# Recognizing an acidic, aromatic patch on a DUF1871 protein

A surface that mixes carboxylates with aromatic rings poses a double problem. Carboxylates give up their water at a cost that polar partners must repay, while the rings beside them call for close nonpolar contact. Here an antibody Fv faces such a surface on a DUF1871 domain-containing protein from Bacillales.

Target: MNTAEMNTQLVLLLKKWDPFKVGPNHYDTEIADVIQATHSTEDSKHLAGAIQHIYEFSFEEFIPFIHCEVIAEKLLHIKNQASCSL

Starting Fv: VH: EVQLQQSGAELARPGASVKLSCKASGYSLTDRSMQWVKQRPGQGLEWIGAIRPKKGLTRYIQNFKGKATLTADKSSSTAYMQLSSLASEDSAVYYCARRIMTGNGFAIKYWGQGTSVTVSS VL: DIVMTQSPASLSMAIGEKVTIRCITSTDINGRLNWYQQKPGEPPKLLISEASIRQPGVPSRFSSSGYGTDFVFTIENMLSEDVADYYCLQNITTPRTFGGGTKLEIK

Here is the predicted structure of the unmutated complex.
């Protein structure tokens, strides 16, 4: 899986996630920031904190850390599949 | 300097609607959410809802769903709250207020002067 | 919705005495608690944000601390100018919720 294919899968995952129940099309800026953070860390707890911060900054509302952790683990799983080559 | 100027006092009949305004200066209306708060005479503060103009998103506490409608006009830097189906319990002072970033969180810090709404019997 | 239980509802104190106001939350709010002072005819004024951060220009006799669901607001050495209503507000999630308020008076 190349980088473009990986980013497409990351976007698809994040577009399905609507933590504030405002509709999936309200998160484009946040999705871009989360993808950047996903590329910058291997640690699911670190990524979960970044997701929580990114969404709180934009929406002024907390997402429970464990919900962010579930998403972070799925994102890193996709990233790890992409790096699975010789 | 951040300033919030609210519209003047309203006298309304039961069943009517009123539209309150809150003009922001000293910052972009779209940078942070605008909050609305109710206070009946001699009573505590009651959060009504908030609008995030950049996202086009509104949030309401359950008691104000269907009662209050929040909108904003970027070109005039003005946020609005419409109150519908007015009843005596809607007689109150209504504040608009702005959140700011504080450390790793937010606080409601800048408040308008309040708008008095009186619903006559 | 997060329930905010503020106590006492009213309090009469002499000048120079210590004022203590408590705010209990129905769930952990990660320190996202603000304290407001409101004088008659005025909008609320933010005194303390994030449970313990005093706002610029707020006298050092005002303080707050707290952890988890239990928060305390304190005025050391009450002055006549401190007569007001005081409110806590949780600022972690919507809907935002205020405590019921504390009316502070001079004894």
């Amino acid at each position: 899986m190349n980088t473009a294919e990986m980013n497409t899968q990351l976007v698809l995952l994040l577009k399905k996630w609507d933590p504030f129940k405002v509709g999936p099309n309200h998160y484009d800026t946040e999705i871009a920031d989360v993808i950047q953070a996903t590329h910058s860390t291997e640690d699911s707890k670190h990524l979960a904190g970044a997701i929580q911060h990114i969404y709180e900054f934009s929406f002024e509302e907390f997402i429970p850390f464990i919900h962010c952790e579930v998403i972070a683990e799925k994102l890193l799983h996709i990233k790890n599949q992409a790096s699975c080559s010789l | 300097e951040v300033q919030l100027q609210q519209s003047g006092a309203e006298l309304a009949r039961p069943g009517a609607s009123v539209k309150l305004s809150c003009k922001a200066s000293g910052y972009s209306l779209t940078d942070r959410s605008m909050q609305w708060v109710k206070q009946r005479p001699g009573q505590g503060l009651e959060w009504i809802g908030a609008i995030r103009p950049k996202k086009g998103l509104t949030r309401y506490i359950q008691n104000f769903k269907g009662k209050a409608t929040l909108t904003a006009d970027k070109s005039s830097s003005t946020a609005y709250m419409q109150l519908s189906s007015l009843a005596s319990e809607d007689s109150a002072v209504y504040y608009c207020a702005r959140r700011i970033m504080t450390g790793n969180g937010f606080a409601i810090k800048y408040w308008g002067q309040g708008t008095s709404v009186t619903v006559s019997s | 919705d997060i329930v905010m239980t503020q106590s006492p509802a009213s309090l009469s104190m002499a000048i120079g005495e210590k004022v203590t106001i408590r705010c209990i939350t129905s769930t952990d709010i990660n320190g996202r608690l603000n304290w407001y002072q409101q004088k008659p005819g005025e909008p609320p004024k933010l005194l303390i944000s994030e449970a313990s951060i005093r706002q610029p220009g707020v006298p050092s006799r005002f303080s707050s601390s707290g952890y988890g669901t239990d928060f305390v607001f304190t005025i050391e050495n009450m002055l006549s100018e401190d007569v007001a209503d005081y409110y806590c507000l949780q600022n972690i999630t919507t809907p935002r919720t205020f405590g019921g308020g504390t009316k502070l008076e001079i004894k």

All structures and binding effects described here are computed rather than measured. Numbering is sequential along each chain; antibody residues carry the prefix VH or VL, and unprefixed residues belong to the target.

The site centers on helical E56, F57, S58 and F59 and the loop residues E60, E61 and F62, with F20, V22, H26 and E30 alongside. The starting Fv meets it largely with arginines, hydroxyl groups and a few hydrophobic side chains. Each variant is compared with the template, the best design up to that point.

## VH N104→V

For VH N104→V, the prediction is essentially no change in binding. Neither asparagine nor valine makes a lasting target contact from this CDR-H3 position, so the loss of polarity probably matters little. The starting Fv remains the template.

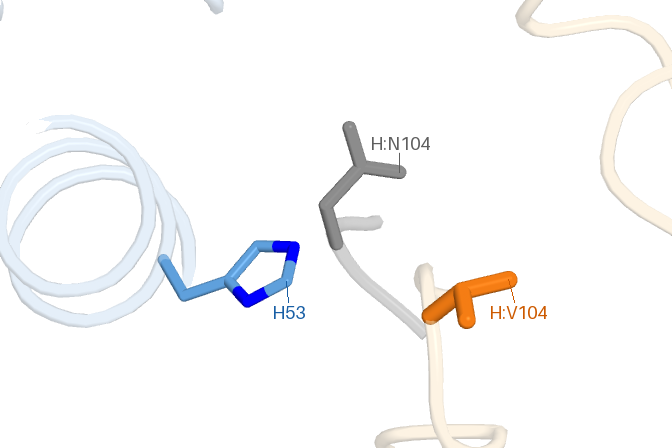
VH N104→V near target H53, with the old binder laid onto the new pose; in the close-ups, old side chains are gray, new ones orange and target residues blue. The close-ups each come from a single predicted structure, whose polar contacts are dashed; only those that persist from model to model count as bonds in the text.

## VH L57→F/VL R32→Y

When VH L57→F/VL R32→Y is tried, modelled binding drops. In the template, VH L57 of CDR-H2 rests against V22 and F59, while VL R32 of CDR-L1 pairs with E56 and lies against F62. The variant cannot be placed reliably on the target. Either new ring might fit poorly, but their effects cannot be separated, and neither is kept.

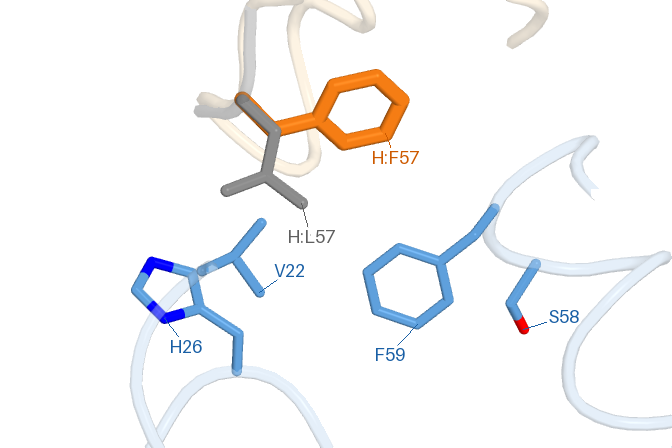
VH L57→F with target V22, H26, S58 and F59, the variant laid onto the earlier design's pose.

## VL T94→V

After VL T94→V, the Fv is predicted to hold about as tightly as the template. The CDR-L3 threonine hydrogen-bonds to E61 and packs against it; valine, similar in shape but lacking the hydroxyl, only grazes it. The VL R32 salt bridge to E56 and the VL I92 backbone bond to F62 also lapse, while VH R99 gains a bond to the E60 backbone. The hydroxyl appears dispensable, but the template stands.

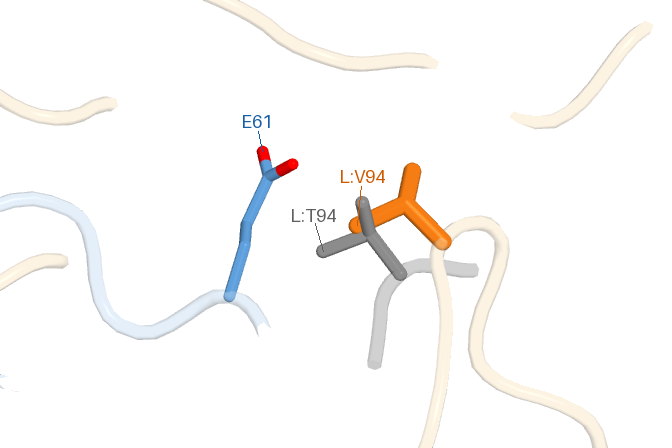
VL T94→V beside target E61.

## VH S33→Q/VH F106→D

With VH S33→Q/VH F106→D, the predicted hold loosens sharply. VH S33 of CDR-H1 hydrogen-bonds to E60 through both backbone and side chain, and VH F106 of CDR-H3 covers E56, F57 and E60. No dependable pose emerges for the variant. Glutamine may be too long for the serine's place, and aspartate brings negative charge toward two glutamates; either could be responsible. Both are discarded.

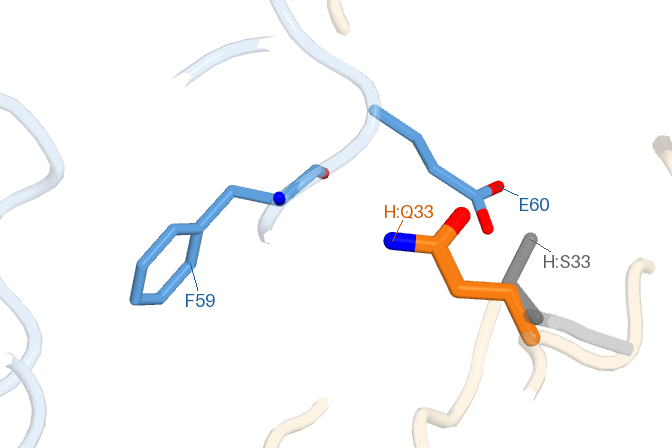
VH S33→Q with target F59 and E60, the variant laid onto the earlier design's pose.

## VL R32→T/VL T94→I

Introduced together, VL R32→T/VL T94→I leave the computed affinity about where it was. Threonine at VL 32 gives up the arginine's contacts with E56 and F62, and isoleucine at VL 94 merely brushes E61 where there was a hydrogen bond. Neither polar interaction seems essential in this combination. The template is retained.

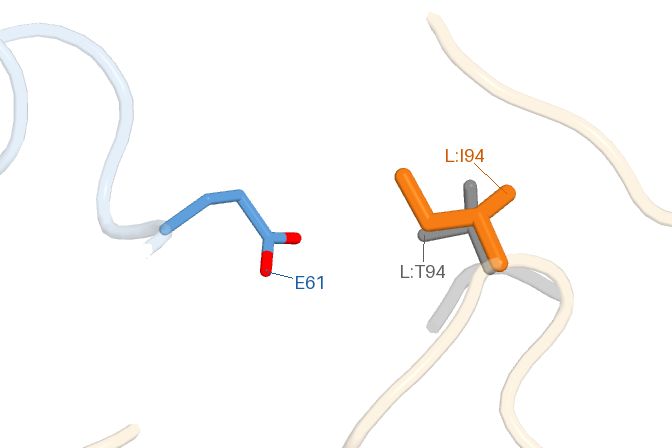
VL T94→I beside target E61, with the old binder laid onto the new pose.

## VL R32→M

In the case of VL R32→M, predicted binding suffers. Methionine keeps a long, flexible chain but cannot pair with E56 as arginine does, and the complex has no trustworthy pose. Lost charge is an incomplete explanation, since the preceding variant tolerates threonine here. The contacts leave the difference unexplained, and arginine stays.

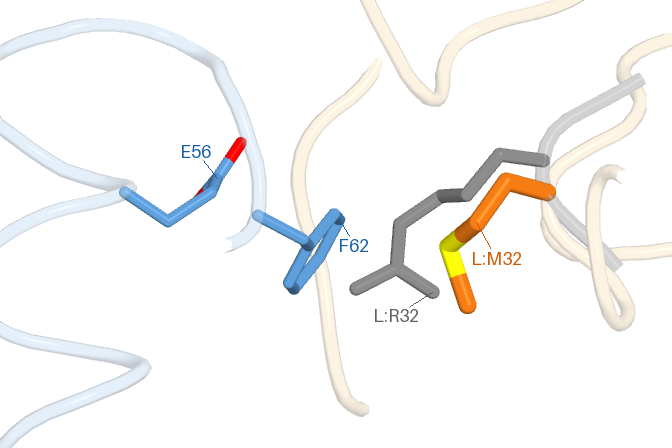
VL R32→M with target E56 and F62.

## VH T102→I/VL T94→Y

For VH T102→I/VL T94→Y, the prediction is stronger binding. VH 102, in CDR-H3, has no persistent target contact before or after. At VL 94, threonine engages only E61, whereas tyrosine lies against both E60 and E61 and hydrogen-bonds to E60; VH R99 meanwhile loses its salt bridge to E60. A ring with a polar tip plausibly suits the paired glutamates, although the isoleucine may contribute indirectly. Both mutations enter the template.

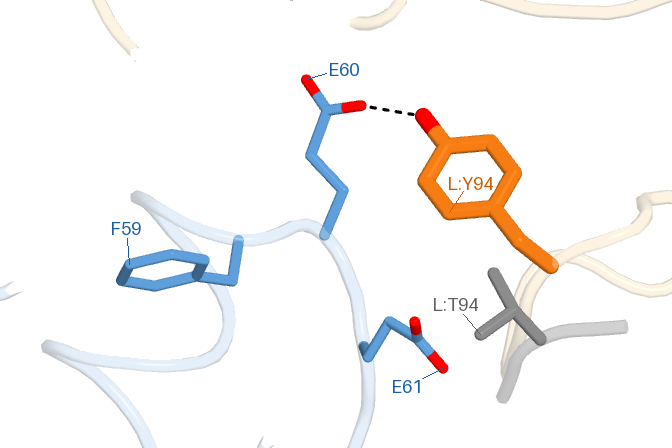
VL T94→Y with target F59, E60 and E61.

## VH K55→I/VH L57→N

When VH K55→I/VH L57→N is tried, modelled binding falls. VH K55 of CDR-H2 bonds to the H26 backbone, pairs with E30 and touches F59; isoleucine offers only packing against V22 and H26. Asparagine at VH 57 keeps the leucine's contact with V22 but loses F59. VL Y94 also lets go of E60, and salt bridges to E60 from VH R32 and VH R99 do not make up the difference. This edge seems to prefer the original placement of charge and hydrocarbon, which is kept.

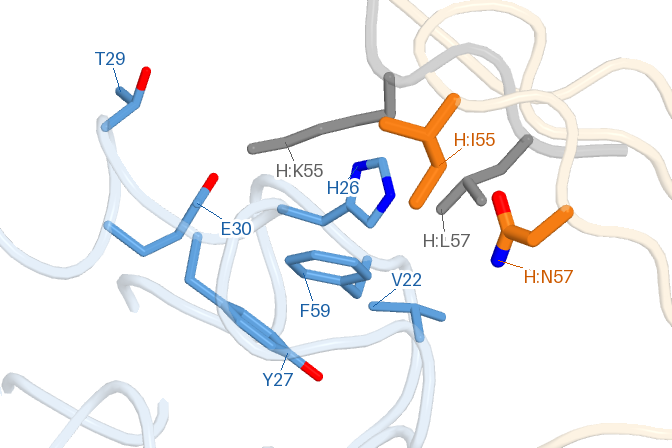
VH K55→I/VH L57→N with target V22, H26, Y27, T29, E30 and F59.

## VH K55→Y/VL Y94→K

After VH K55→Y/VL Y94→K, the Fv is expected to hold more loosely than the template. Tyrosine at VH 55 leans on H26 without the lysine's polar bonds. Lysine at VL 94 forms a salt bridge to E61 but abandons E60, and VH R59 loses its own bridge to E61. The new charge may simply displace an existing partner, though either mutation could cause the decline. Neither is adopted.

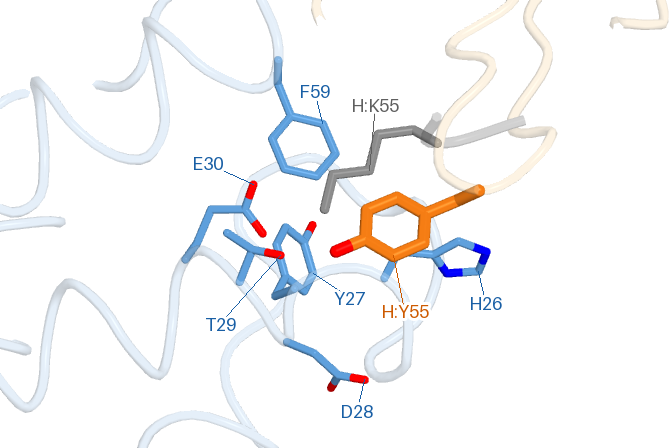
VH K55→Y with target H26, Y27, D28, T29, E30 and F59.

## VL R32→Y/VL Y94→N

With VL R32→Y/VL Y94→N, the computed grip weakens. Tyrosine at VL 32 still meets F62 but forfeits the bridge to E56. Asparagine at VL 94 packs against E61 and bonds to it through the backbone, leaving E60 behind. The pose shifts, VH M101 and VH F106 part from F57, and VL N30 leaves F62. Poorer coverage of these rings may contribute, and the template stands.

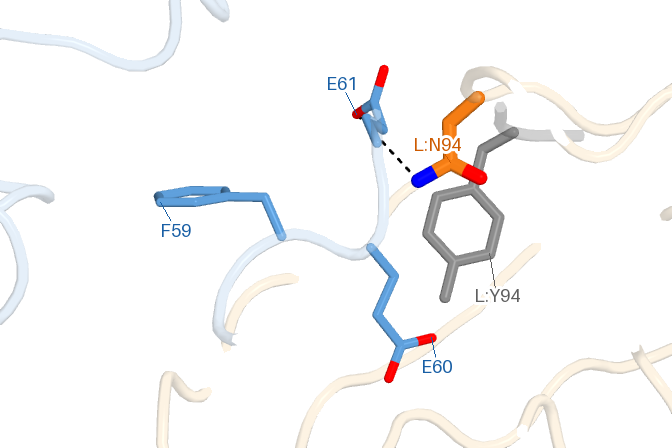
VL Y94→N with target F59, E60 and E61.

## VL R32→I/VL Y94→R

Introduced into the template, VL R32→I/VL Y94→R severely compromise the predicted affinity. The pair removes the arginine that meets E56 and F62 and the tyrosine that spans E60 and E61, and no credible pose results. Arginine at VL 94 might crowd the basic residues already around these glutamates, but the isoleucine could equally be at fault. Both are set aside.

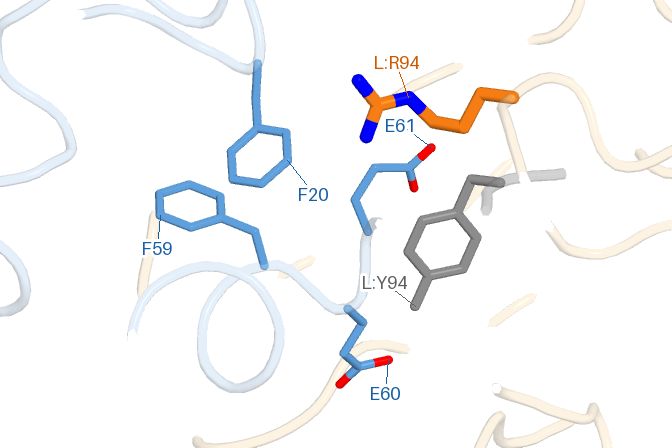
VL Y94→R with target F20, F59, E60 and E61.

## VH R99→K

As for VH R99→K, modelled binding is largely unaffected. In this template the CDR-H3 arginine packs against E60 without a salt bridge, and lysine scarcely reaches it. VH R32 moves from F57 to pair with E60, perhaps compensating. The guanidinium at VH 99 appears unnecessary, but the template is unchanged.

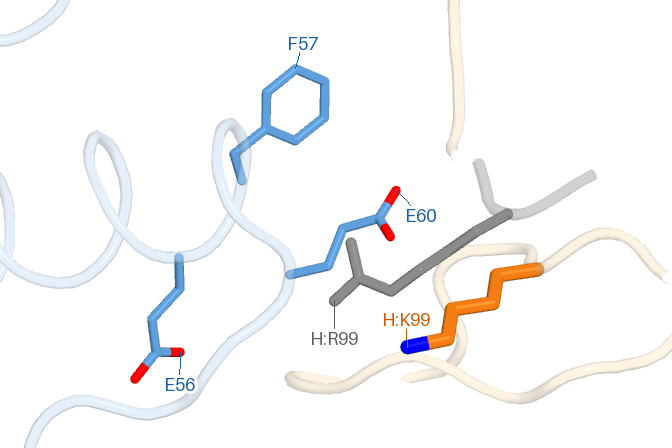
VH R99→K with target E56, F57 and E60.

## VH R32→G

For VH R32→G, the prediction is enhanced binding. This CDR-H1 arginine, paired with E60 in the starting Fv, only rests against F57 in the current template. Glycine gives up that contact and just skims E60, while VH R99 recovers its salt bridge to E60. Removing a bulky cation may relieve crowding near the glutamate, or glycine may let the loop settle better. The mutation is carried forward.

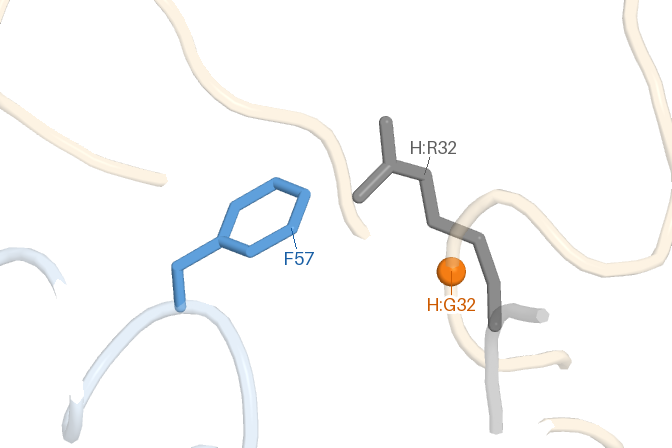
VH R32→G beside target F57.

## VH I100→V/VL Y94→T

When VH I100→V/VL Y94→T is tried, binding declines in the model. VH 100, in CDR-H3, makes no sustained target contact with either side chain. Threonine at VL 94 hydrogen-bonds to E61 but loses the tyrosine's hold on E60, and new polar contacts to E60 from VH Q35 and VL R96 do not offset the change. Because VH I102 is still present, the result points to the tyrosine as valuable, although the valine prevents a clean attribution. The template is retained.

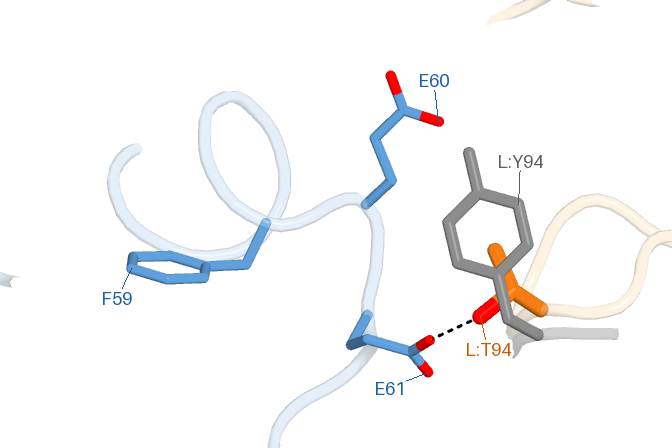
VL Y94→T with target F59, E60 and E61.

## VH R52→F/VH R99→N

After VH R52→F/VH R99→N, the Fv is predicted to hold more tightly than the template. Phenylalanine at VH 52, in CDR-H2, trades a hydrogen bond to the S58 backbone for packing against F59, while still touching E60. Asparagine at VH 99 replaces the salt bridge to E60 with a neutral hydrogen bond. VH S33 gains a backbone bond to E60 and VH L57 meets V22 and H26, although VL R32 releases E56.

A plausible reading is that E60 is well served by compact donors and surrounding rings, and needs less positive charge than its acidity suggests. The credit belongs to the pair, which joins the template.

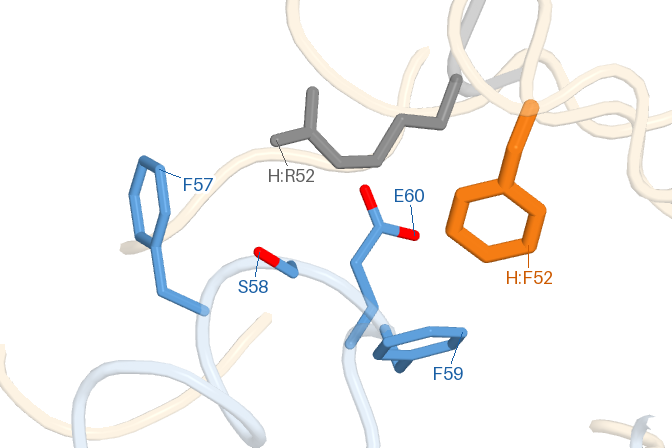
VH R52→F with target F57, S58, F59 and E60.

## VH M101→L

With VH M101→L, the expected hold is about the same. Both side chains pack against F57 from CDR-H3, suggesting that this contact needs hydrophobic surface but not specifically sulfur. Methionine stays.

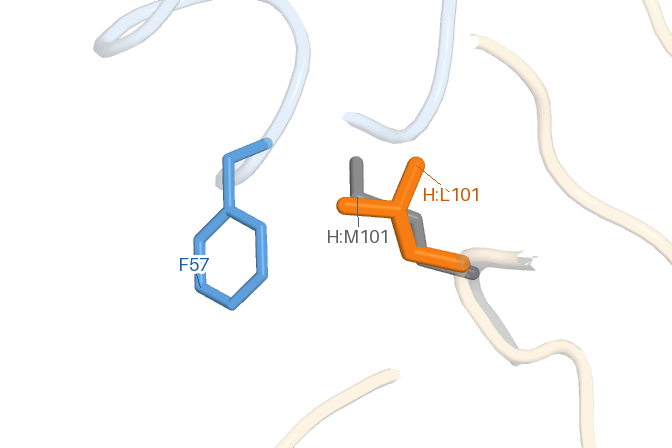
VH M101→L beside target F57.

## VL N30→Y

Introduced into CDR-L1, VL N30→Y conserves the predicted affinity. The asparagine has no stable contact in this template, whereas tyrosine reaches F62. VL R32 regains its bridge to E56, and VH R59 loses touch with V22. The added aromatic contact brings no evident net benefit and is not adopted.

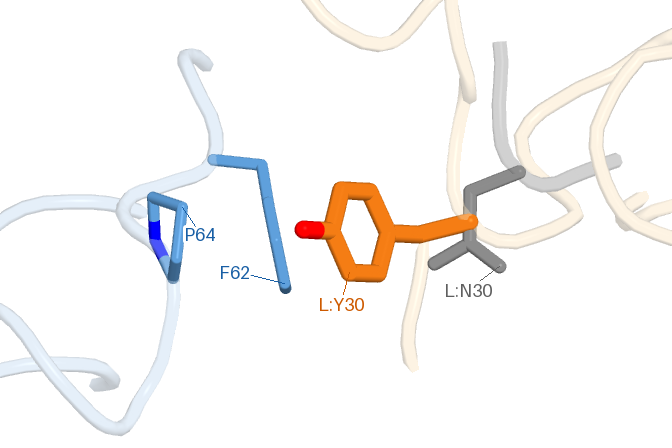
VL N30→Y with target F62 and P64.

## The resulting Fv

The best design carries VH R32→G/VH R52→F/VH R99→N/VH T102→I/VL T94→Y. It is predicted to bind far better than the starting Fv, with a confidently modelled interface.

Final Fv: VH: EVQLQQSGAELARPGASVKLSCKASGYSLTDGSMQWVKQRPGQGLEWIGAIFPKKGLTRYIQNFKGKATLTADKSSSTAYMQLSSLASEDSAVYYCARNIMIGNGFAIKYWGQGTSVTVSS VL: DIVMTQSPASLSMAIGEKVTIRCITSTDINGRLNWYQQKPGEPPKLLISEASIRQPGVPSRFSSSGYGTDFVFTIENMLSEDVADYYCLQNITYPRTFGGGTKLEIK

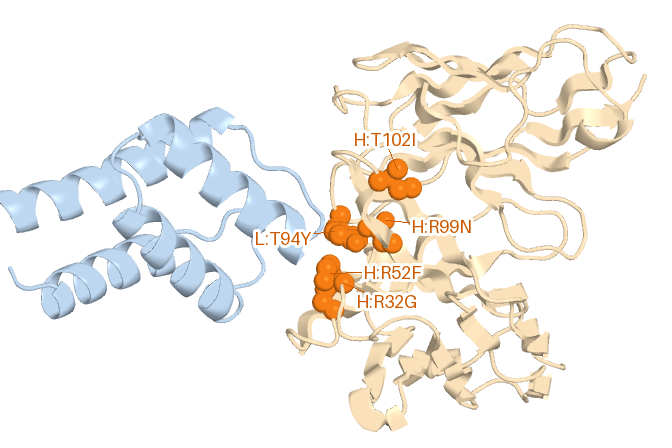
The final complex, with the target pale blue, the binder pale orange and side chains that differ from the start as orange spheres.

## What the site asks of a binder

The predictions favor an interface organized around E60. Its side-chain partners are neutral hydrogen-bond donors, VH S33, VH N99 and VL Y94, with the rings of VH F52 and VH F106 packed alongside. VL R96 bonds to the E60 backbone.

Favored designs keep positive charge on the flanks, where VH K55 pairs with E30 and bonds to the H26 backbone, and VH R59 pairs with E61, supported by the VL T93 hydroxyl. Hydrophobic side chains cover the rings: VH L57 and VH F52 at F59, methionine or leucine at VH 101 against F57, and VL I92 at F62, where it also forms a backbone hydrogen bond. VL R32 is the safest choice beside F62, though its bridge to E56 seems optional.

The predictions disfavor a bulky arginine at VH 32 relative to glycine, and methionine at VL 32. On evidence from paired mutations only, they also caution against replacing VH K55 or VH L57, exchanging VL Y94 for a smaller or basic residue, and lengthening VH S33 while making VH 106 acidic. On this acidic surface, additional salt bridges are no guarantee of stronger predicted binding.